The binder covers a broad, mostly helical surface of beta-lactamase HcpA from Eubacterium, running from the target's N-terminal helices across a tyrosine-rich stretch to an acidic loop. It is a 71-residue minibinder with three helices and a C-terminal tail.

Target sequence: MEQETLELLTGLAEAGDAEAMEQAADYYFYKTNKQKLSKETFDRIWSWYHTLAEQGNGHAMAVIGAMYYEGVNIKQDYTRARQWYERAAAAGDVWGINNLGYCYYYGREVDVDDQKAWNYFGRAAALGNHCGMYKIGDMYYHGRYVDQSFKKAVYWYRRAISLIDEDCPEYPNIAARIGHCALKGEGMEKDVLHALKWLQAAEYGCYQFLLRGDAFAHLSFPGVKEDLAEARALLETAIAGTRSVVQYT

Starting binder sequence: MSEELLAFATLLLARVRRKSGSNGANDAADQKSFNKFIGRFAPDLSPEEKAEIFEAAKKELRSMGFPRFFP

Folding the sequences together gives this model.
Amino acid sequence: MEQETLELLTGLAEAGDAEAMEQAADYYFYKTNKQKLSKETFDRIWSWYHTLAEQGNGHAMAVIGAMYYEGVNIKQDYTRARQWYERAAAAGDVWGINNLGYCYYYGREVDVDDQKAWNYFGRAAALGNHCGMYKIGDMYYHGRYVDQSFKKAVYWYRRAISLIDEDCPEYPNIAARIGHCALKGEGMEKDVLHALKWLQAAEYGCYQFLLRGDAFAHLSFPGVKEDLAEARALLETAIAGTRSVVQYT
Amino acid sequence: MSEELLAFATLLLARVRRKSGSNGANDAADQKSFNKFIGRFAPDLSPEEKAEIFEAAKKELRSMGFPRFFP
Repeated sequence: MEQETLELLTGLAEAGDAEAMEQAADYYFYKTNKQKLSKETFDRIWSWYHTLAEQGNGHAMAVIGAMYYEGVNIKQDYTRARQWYERAAAAGDVWGINNLGYCYYYGREVDVDDQKAWNYFGRAAALGNHCGMYKIGDMYYHGRYVDQSFKKAVYWYRRAISLIDEDCPEYPNIAARIGHCALKGEGMEKDVLHALKWLQAAEYGCYQFLLRGDAFAHLSFPGVKEDLAEARALLETAIAGTRSVVQYT
Repeated sequence: MSEELLAFATLLLARVRRKSGSNGANDAADQKSFNKFIGRFAPDLSPEEKAEIFEAAKKELRSMGFPRFFP
């Protein structure tokens, strides 16, 4: 059945059906090992995405950008990746929009521009993108472009994480932020045990995605380790206090 | 349901939501578009199977990652 579905999609895509092009190309890009595609398969999806992009498909523009960004069977080229993300964002694609937000937030290959970062992340968040949401949370957390507000940061972190499951690659990043806020009492009541729960979920997710080769999970890991050490130290102190009372009653 | 059919259905639902702009807020409209498109590529599915696959795709989409940002 499923092999027959892919054969049907491929036949329709080769006949010029845009829906079939997108569906088949996305299967290879998202659901297979895209780094190990045969030359024939890569050339086919490359051609389909460019055809879709010429027709104004913002999703296809963003995927072409990701192919340059990751170097998927082509030479990695961050400048072309950004240019394709700009086209995708102009076409309203949520990941093109979100990725440009990161560009201006961190100043990667452009100067930092907090107003542009705020506008791009805000647009991505309005389109339901959990990454745009938690980056808006970060801008409130750090007071970038907007007045610092830990309560608003936590609001946006909670919105972002409500959209995803713990197997989502971005889950450890958002869980780490919520755990940190709970640990420090920032924007929410300080609750060390609740913080430990979030931080352990972040740690598990970091290992899970690092073992799968996801480099972005690694970027969150030092902060999670530091917060876990603090949470555990606080809990050990609290446990020692209860042992003085509980064990002798 | 096979892993490949679920994979196709998940990507299809992602596409439906991109085009509608619903962000998952309008399941009824998304279900209608999803049923139309899945019926093209898996025509033997009953209405009950389409509904089951739609719910499975919603769950899977919550676990699906997106293309990565700058290194």

Every verdict on binding here rests on predicted structures, so both structures and outcomes are computed rather than measured. Each step makes one substitution in the running best.

## Step 1: position 5

Is p.Leu5Ile predicted to be bad news for binding?

Result: No, it is neutral news, and the running best stands. In the binder's first helix, isoleucine rests against target Glu2 just as leucine does. The side chains match in size and hydrophobicity, which probably makes them interchangeable here.

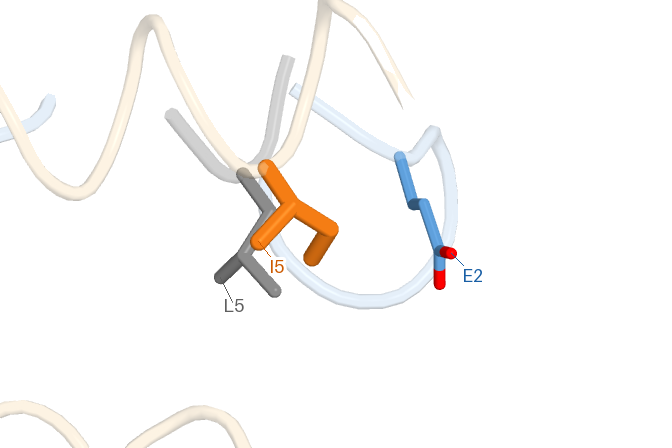
p.Leu5Ile beside target Glu2, with the old side chain gray, the new one orange and target residues blue. Here and below, any dashes link polar atoms that lie close in one sampled model; the text follows the consensus of the predictions, so the two can differ.

## Step 2: position 11

Is the p.Leu11Asp variant predicted to be the better binder?

Result: No, it is predicted to be far worse. Leu11, in the first helix, nestles among target Asp26, Tyr27, Tyr30 and Lys31. The variant has no reliable placement, but a charge probably suits these aromatic neighbours poorly, especially beside Asp26.

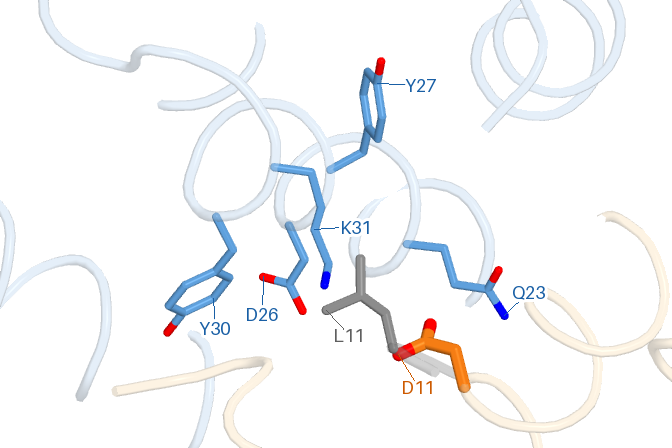
p.Leu11Asp with target Gln23, Asp26, Tyr27, Tyr30 and Lys31.

## Step 3: position 41

Does p.Phe41His raise predicted binding?

Result: It doesn't; it lowers it sharply. Phe41, in the binder's second helix, covers target Leu8, Leu9 and Leu12, and makes a backbone hydrogen bond with Thr5. The variant's position is uncertain. Histidine's smaller, polar ring is likely a poor partner for this oily patch.

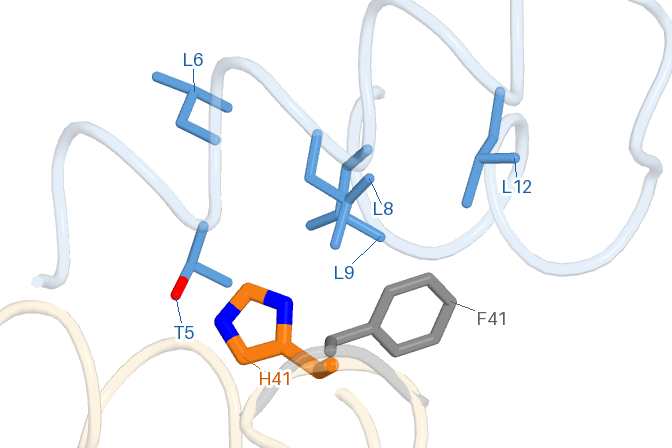
p.Phe41His, overlaid on the earlier design's pose, with target Thr5, Leu6, Leu8, Leu9 and Leu12.

## Step 4: position 60

Which is predicted to bind more strongly, p.Glu60Phe or the running best?

Result: The running best. Glu60, in the third helix, only grazes target Lys31, and phenylalanine finds no lasting partner. Nearby, binder Arg62 loses packing with target Leu163 and Asp165. Removing a negative charge near the lysine may also contribute.

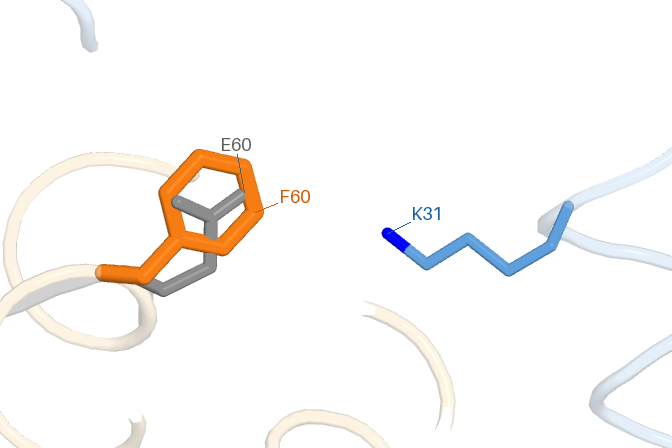
p.Glu60Phe near target Lys31.

## Step 5: position 4

Does p.Glu4His favour or disfavour binding in the model?

Result: It disfavours predicted binding. Glu4, early in the first helix, lies against target Glu2, so removing the like charge might seem helpful. Yet the variant cannot be placed with confidence, and the contacts do not explain the loss.

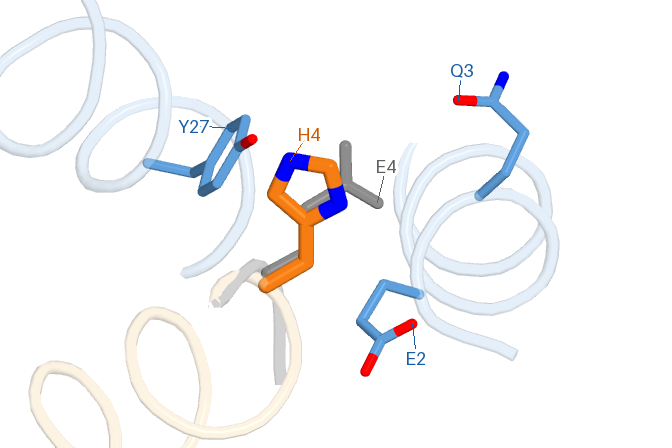
p.Glu4His with target Glu2, Gln3 and Tyr27.

## Step 6: position 12

Does p.Leu12Lys spell trouble for predicted binding?

Result: Yes, predicted binding suffers. The binder's Leu12, in the first helix, only brushes target Gln23. Lysine forms a salt bridge with target Glu19, but binder Phe37 loses that glutamate, and Phe41 loses target Leu12 and its hydrogen bond with Thr5. The new bridge seems to come at the second helix's expense.

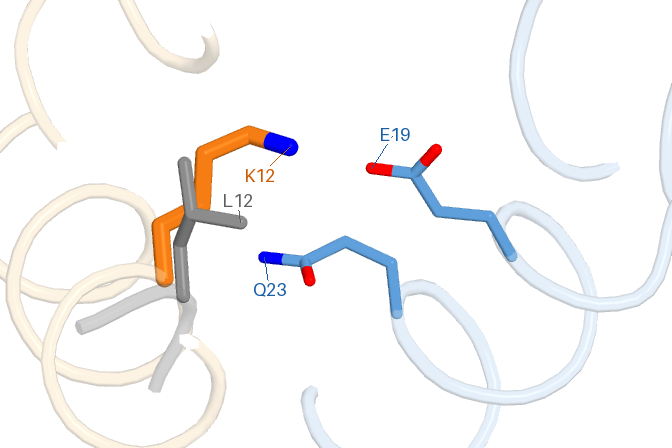
p.Leu12Lys with target Glu19 and Gln23.

## Step 7: position 12

Is p.Leu12Ala expected to make the better binder?

Result: Yes, it is predicted better and becomes the running best. Alanine, like leucine, barely reaches target Gln23, so the contacts offer no explanation. A small, helix-friendly residue may simply fit here more easily than leucine or lysine.

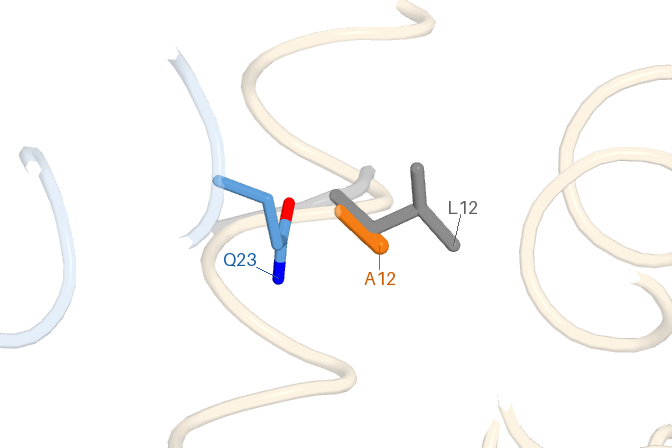
p.Leu12Ala near target Gln23.

## Step 8: position 69

Does p.Phe69Pro raise binding in the prediction?

Result: It does, and it is carried forward. In the running best, the tail's Phe69 touches just target Ala66. Proline sits against target Tyr69, Asn99 and Tyr102, with a backbone hydrogen bond to Tyr69, while binder Phe66 gains target Ala62, Val63 and Ala66. Proline's rigid ring suits aromatic neighbours and may set the tail in a favourable shape.

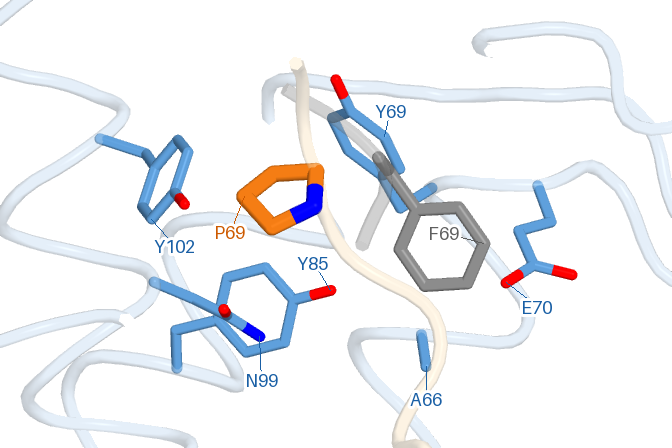
p.Phe69Pro with target Ala66, Tyr69, Glu70, Tyr85, Asn99 and Tyr102.

## Step 9: position 66

How does p.Phe66Leu rank against the running best?

Result: The running best is predicted to bind more strongly. The tail's Phe66 spans target Tyr30, Ala62, Val63, Ala66 and Trp95, whereas leucine keeps only Trp95. Binder Met64 and Pro67 also lose target Tyr30 and Phe29, respectively. Leucine appears too small to fill this hydrophobic site.

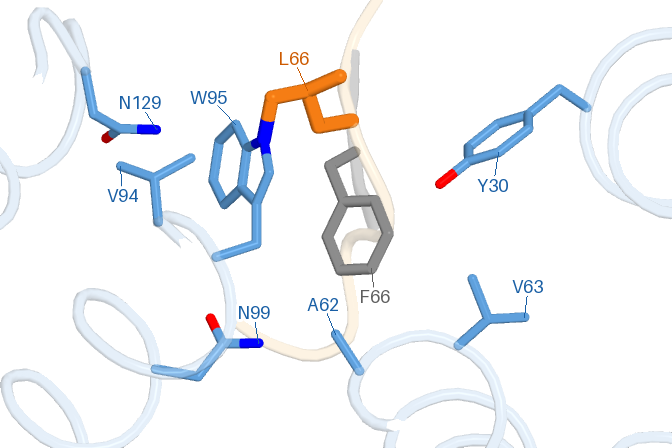
p.Phe66Leu with target residues including Tyr30, Ala62, Val63 and Trp95.

## Step 10: position 7

Is p.Ala7Asp favourable or unfavourable for modelled binding?

Result: It favours predicted binding and joins the running best. Ala7, in the first helix, touches target Tyr27 and Lys31. Aspartate gives up the tyrosine but forms a salt bridge with Lys31. That pairing plausibly outweighs losses elsewhere, including binder Arg15's bridge to target Glu22.

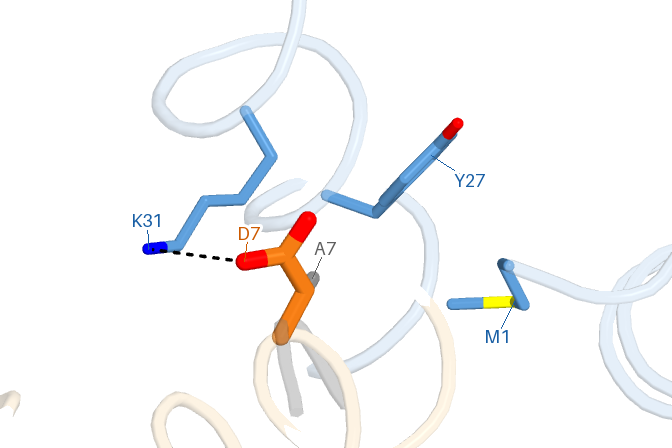
p.Ala7Asp with target Met1, Tyr27 and Lys31.

## Step 11: position 42

Is p.Ala42Phe bad news for computed binding?

Result: No, good news: predicted binding rises, and the substitution stays. Ala42, in the loop after the second helix, has no consistent target contact, and phenylalanine merely skims target Thr5. Far along the chain, binder Phe66 regains target Ala62, Val63 and Ala66. The benefit may be indirect, as the local contact explains little.

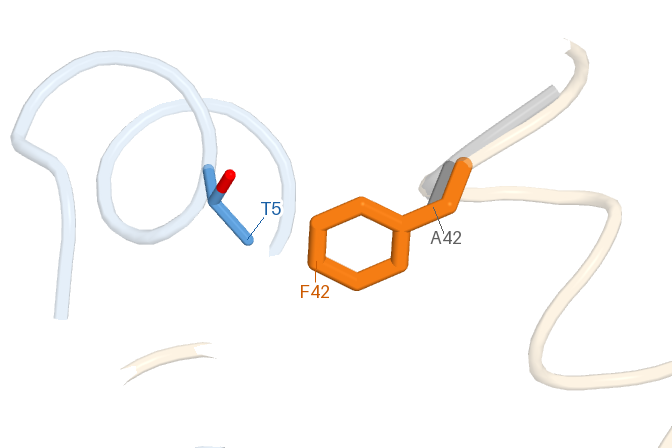
p.Ala42Phe near target Thr5.

## Step 12: position 41

Is the p.Phe41Met variant predicted to bind better?

Result: No, it is predicted worse. Methionine keeps target Leu8 and Leu9 but misses Leu12. Together with the larger drop for histidine, this suggests that the leucine patch needs both hydrophobicity and the breadth of a phenyl ring.

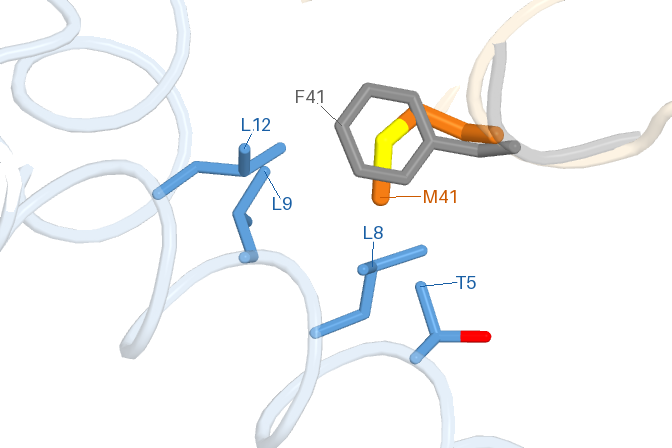
p.Phe41Met with target Thr5, Leu8, Leu9 and Leu12.

## Step 13: position 11

Does p.Leu11Ala strengthen modelled binding?

Result: It doesn't; predicted binding falls steeply. Alanine loses leucine's hold on target Asp26, Tyr27, Tyr30 and Lys31, scarcely reaching Gln23 instead, and the binder shifts. Since alanine and aspartate both fare so badly, leucine's nonpolar bulk probably anchors the first helix.

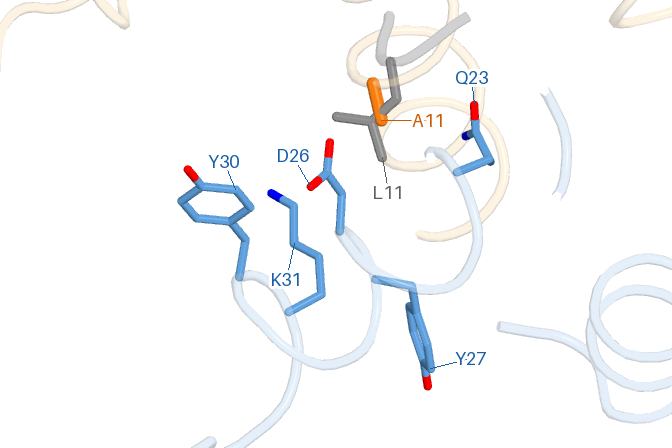
p.Leu11Ala with target Gln23, Asp26, Tyr27, Tyr30 and Lys31.

## Step 14: position 69

Of p.Pro69Phe and the running best, which looks the stronger binder?

Result: The running best is predicted stronger. The restored phenylalanine touches target Tyr69, Tyr85 and Asn99 but loses proline's contact with Tyr102. Binder Phe66 also slips from target Tyr30 and Ala62. This echoes step 8 and supports the idea that proline positions its neighbours.

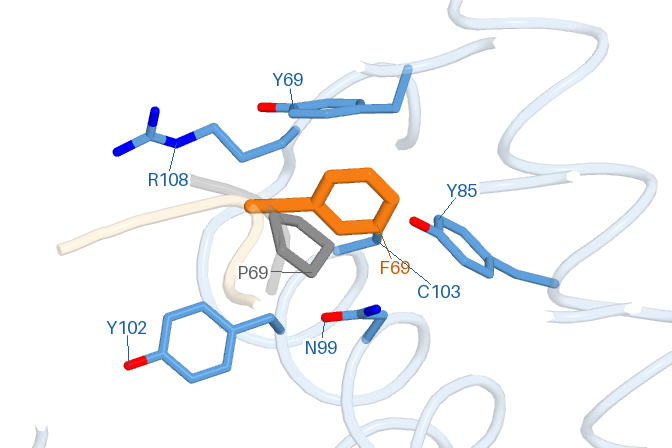
p.Pro69Phe with target Tyr69, Tyr85, Asn99, Tyr102, Cys103 and Arg108.

## Step 15: position 8

Does p.Phe8Tyr work for or against predicted binding?

Result: It works against it. In the first helix, both rings contact target Thr5, Leu9 and Gln23, with the same backbone hydrogen bond to Gln23. The contacts leave the drop unexplained, though partly burying tyrosine's hydroxyl could carry a cost.

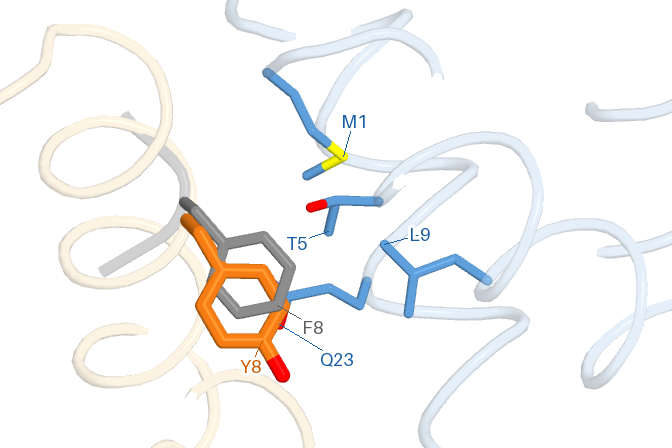
p.Phe8Tyr with target Met1, Thr5, Leu9 and Gln23.

## Step 16: position 7

Is p.Asp7Met bad news for the modelled interaction?

Result: Yes, predicted binding suffers. Methionine gives up the salt bridge to target Lys31 and only brushes Tyr30. The binder shifts, and although its Glu4 takes up Lys31, Phe8 loses target Thr5 and Leu11 loses Lys31. Aspartate's lead over both alanine and methionine suggests that charge matters here.

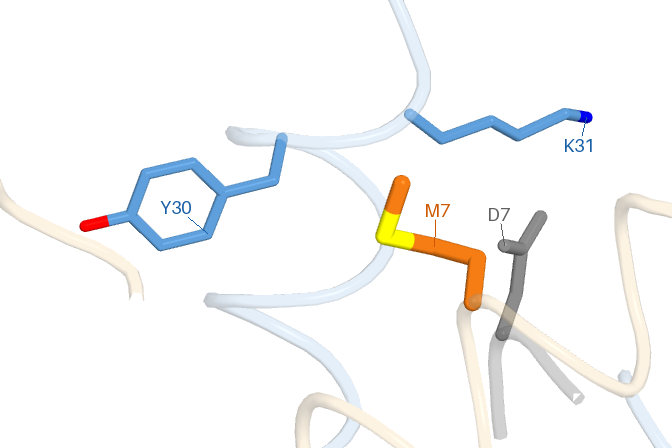
p.Asp7Met with target Tyr30 and Lys31.

## Step 17: position 15

Is p.Arg15Ser predicted to give the better binder?

Result: No, it is predicted worse. Arg15, in the first helix, lies along target Glu19 and Glu22 and forms a salt bridge with Glu19. Serine offers only a hydrogen bond to Glu22, and probably lacks the reach and charge for this acidic patch.

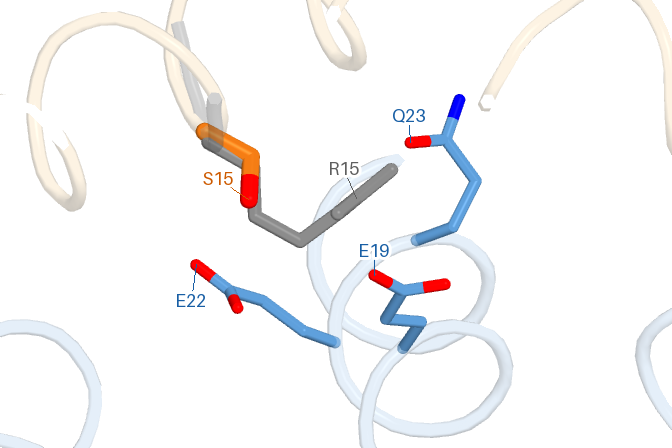
p.Arg15Ser with target Glu19, Glu22 and Gln23.

## The best design

The best design carries p.Ala7Asp, p.Leu12Ala, p.Ala42Phe and p.Phe69Pro. It is predicted to bind far better than the start, with a confidently modelled interface.

Final binder sequence: MSEELLDFATLALARVRRKSGSNGANDAADQKSFNKFIGRFFPDLSPEEKAEIFEAAKKELRSMGFPRPFP

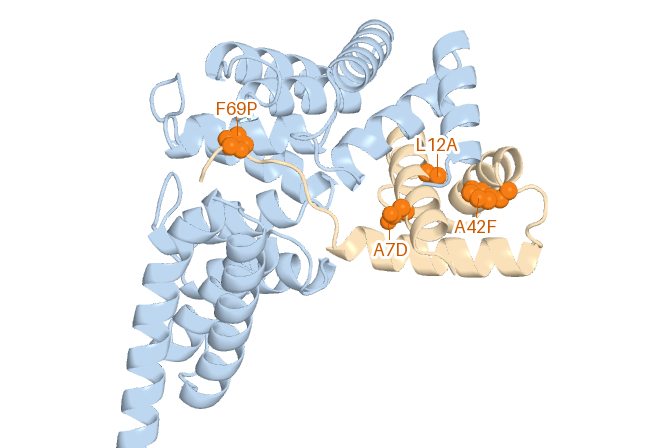
The whole final complex, with the target pale blue, the binder pale orange and side chains that differ from the start as orange spheres.

## What does this target want from a binder?

The predictions favour well-fitted hydrophobic anchors: binder Leu11 against target Tyr27 and Tyr30, Phe41 on the leucine patch, Phe8 beside Leu9, and Phe66 between Tyr30 and Trp95. In the tail, they prefer proline at position 69, against target Tyr69 and Tyr102.

Around these anchors they favour complementary charges, with binder Asp7 facing target Lys31 and Arg15 facing Glu19. Binder Arg18, Arg40, Arg62 and Arg68 also pair with target acids, though no step tests them. Alanine at binder position 12 and phenylalanine at 42 are preferred for less clear reasons.

The predictions argue against shrinking the anchors or making them more polar, against lysine at position 12 despite its salt bridge, and against trading the binder's Glu4 for histidine or Glu60 for phenylalanine.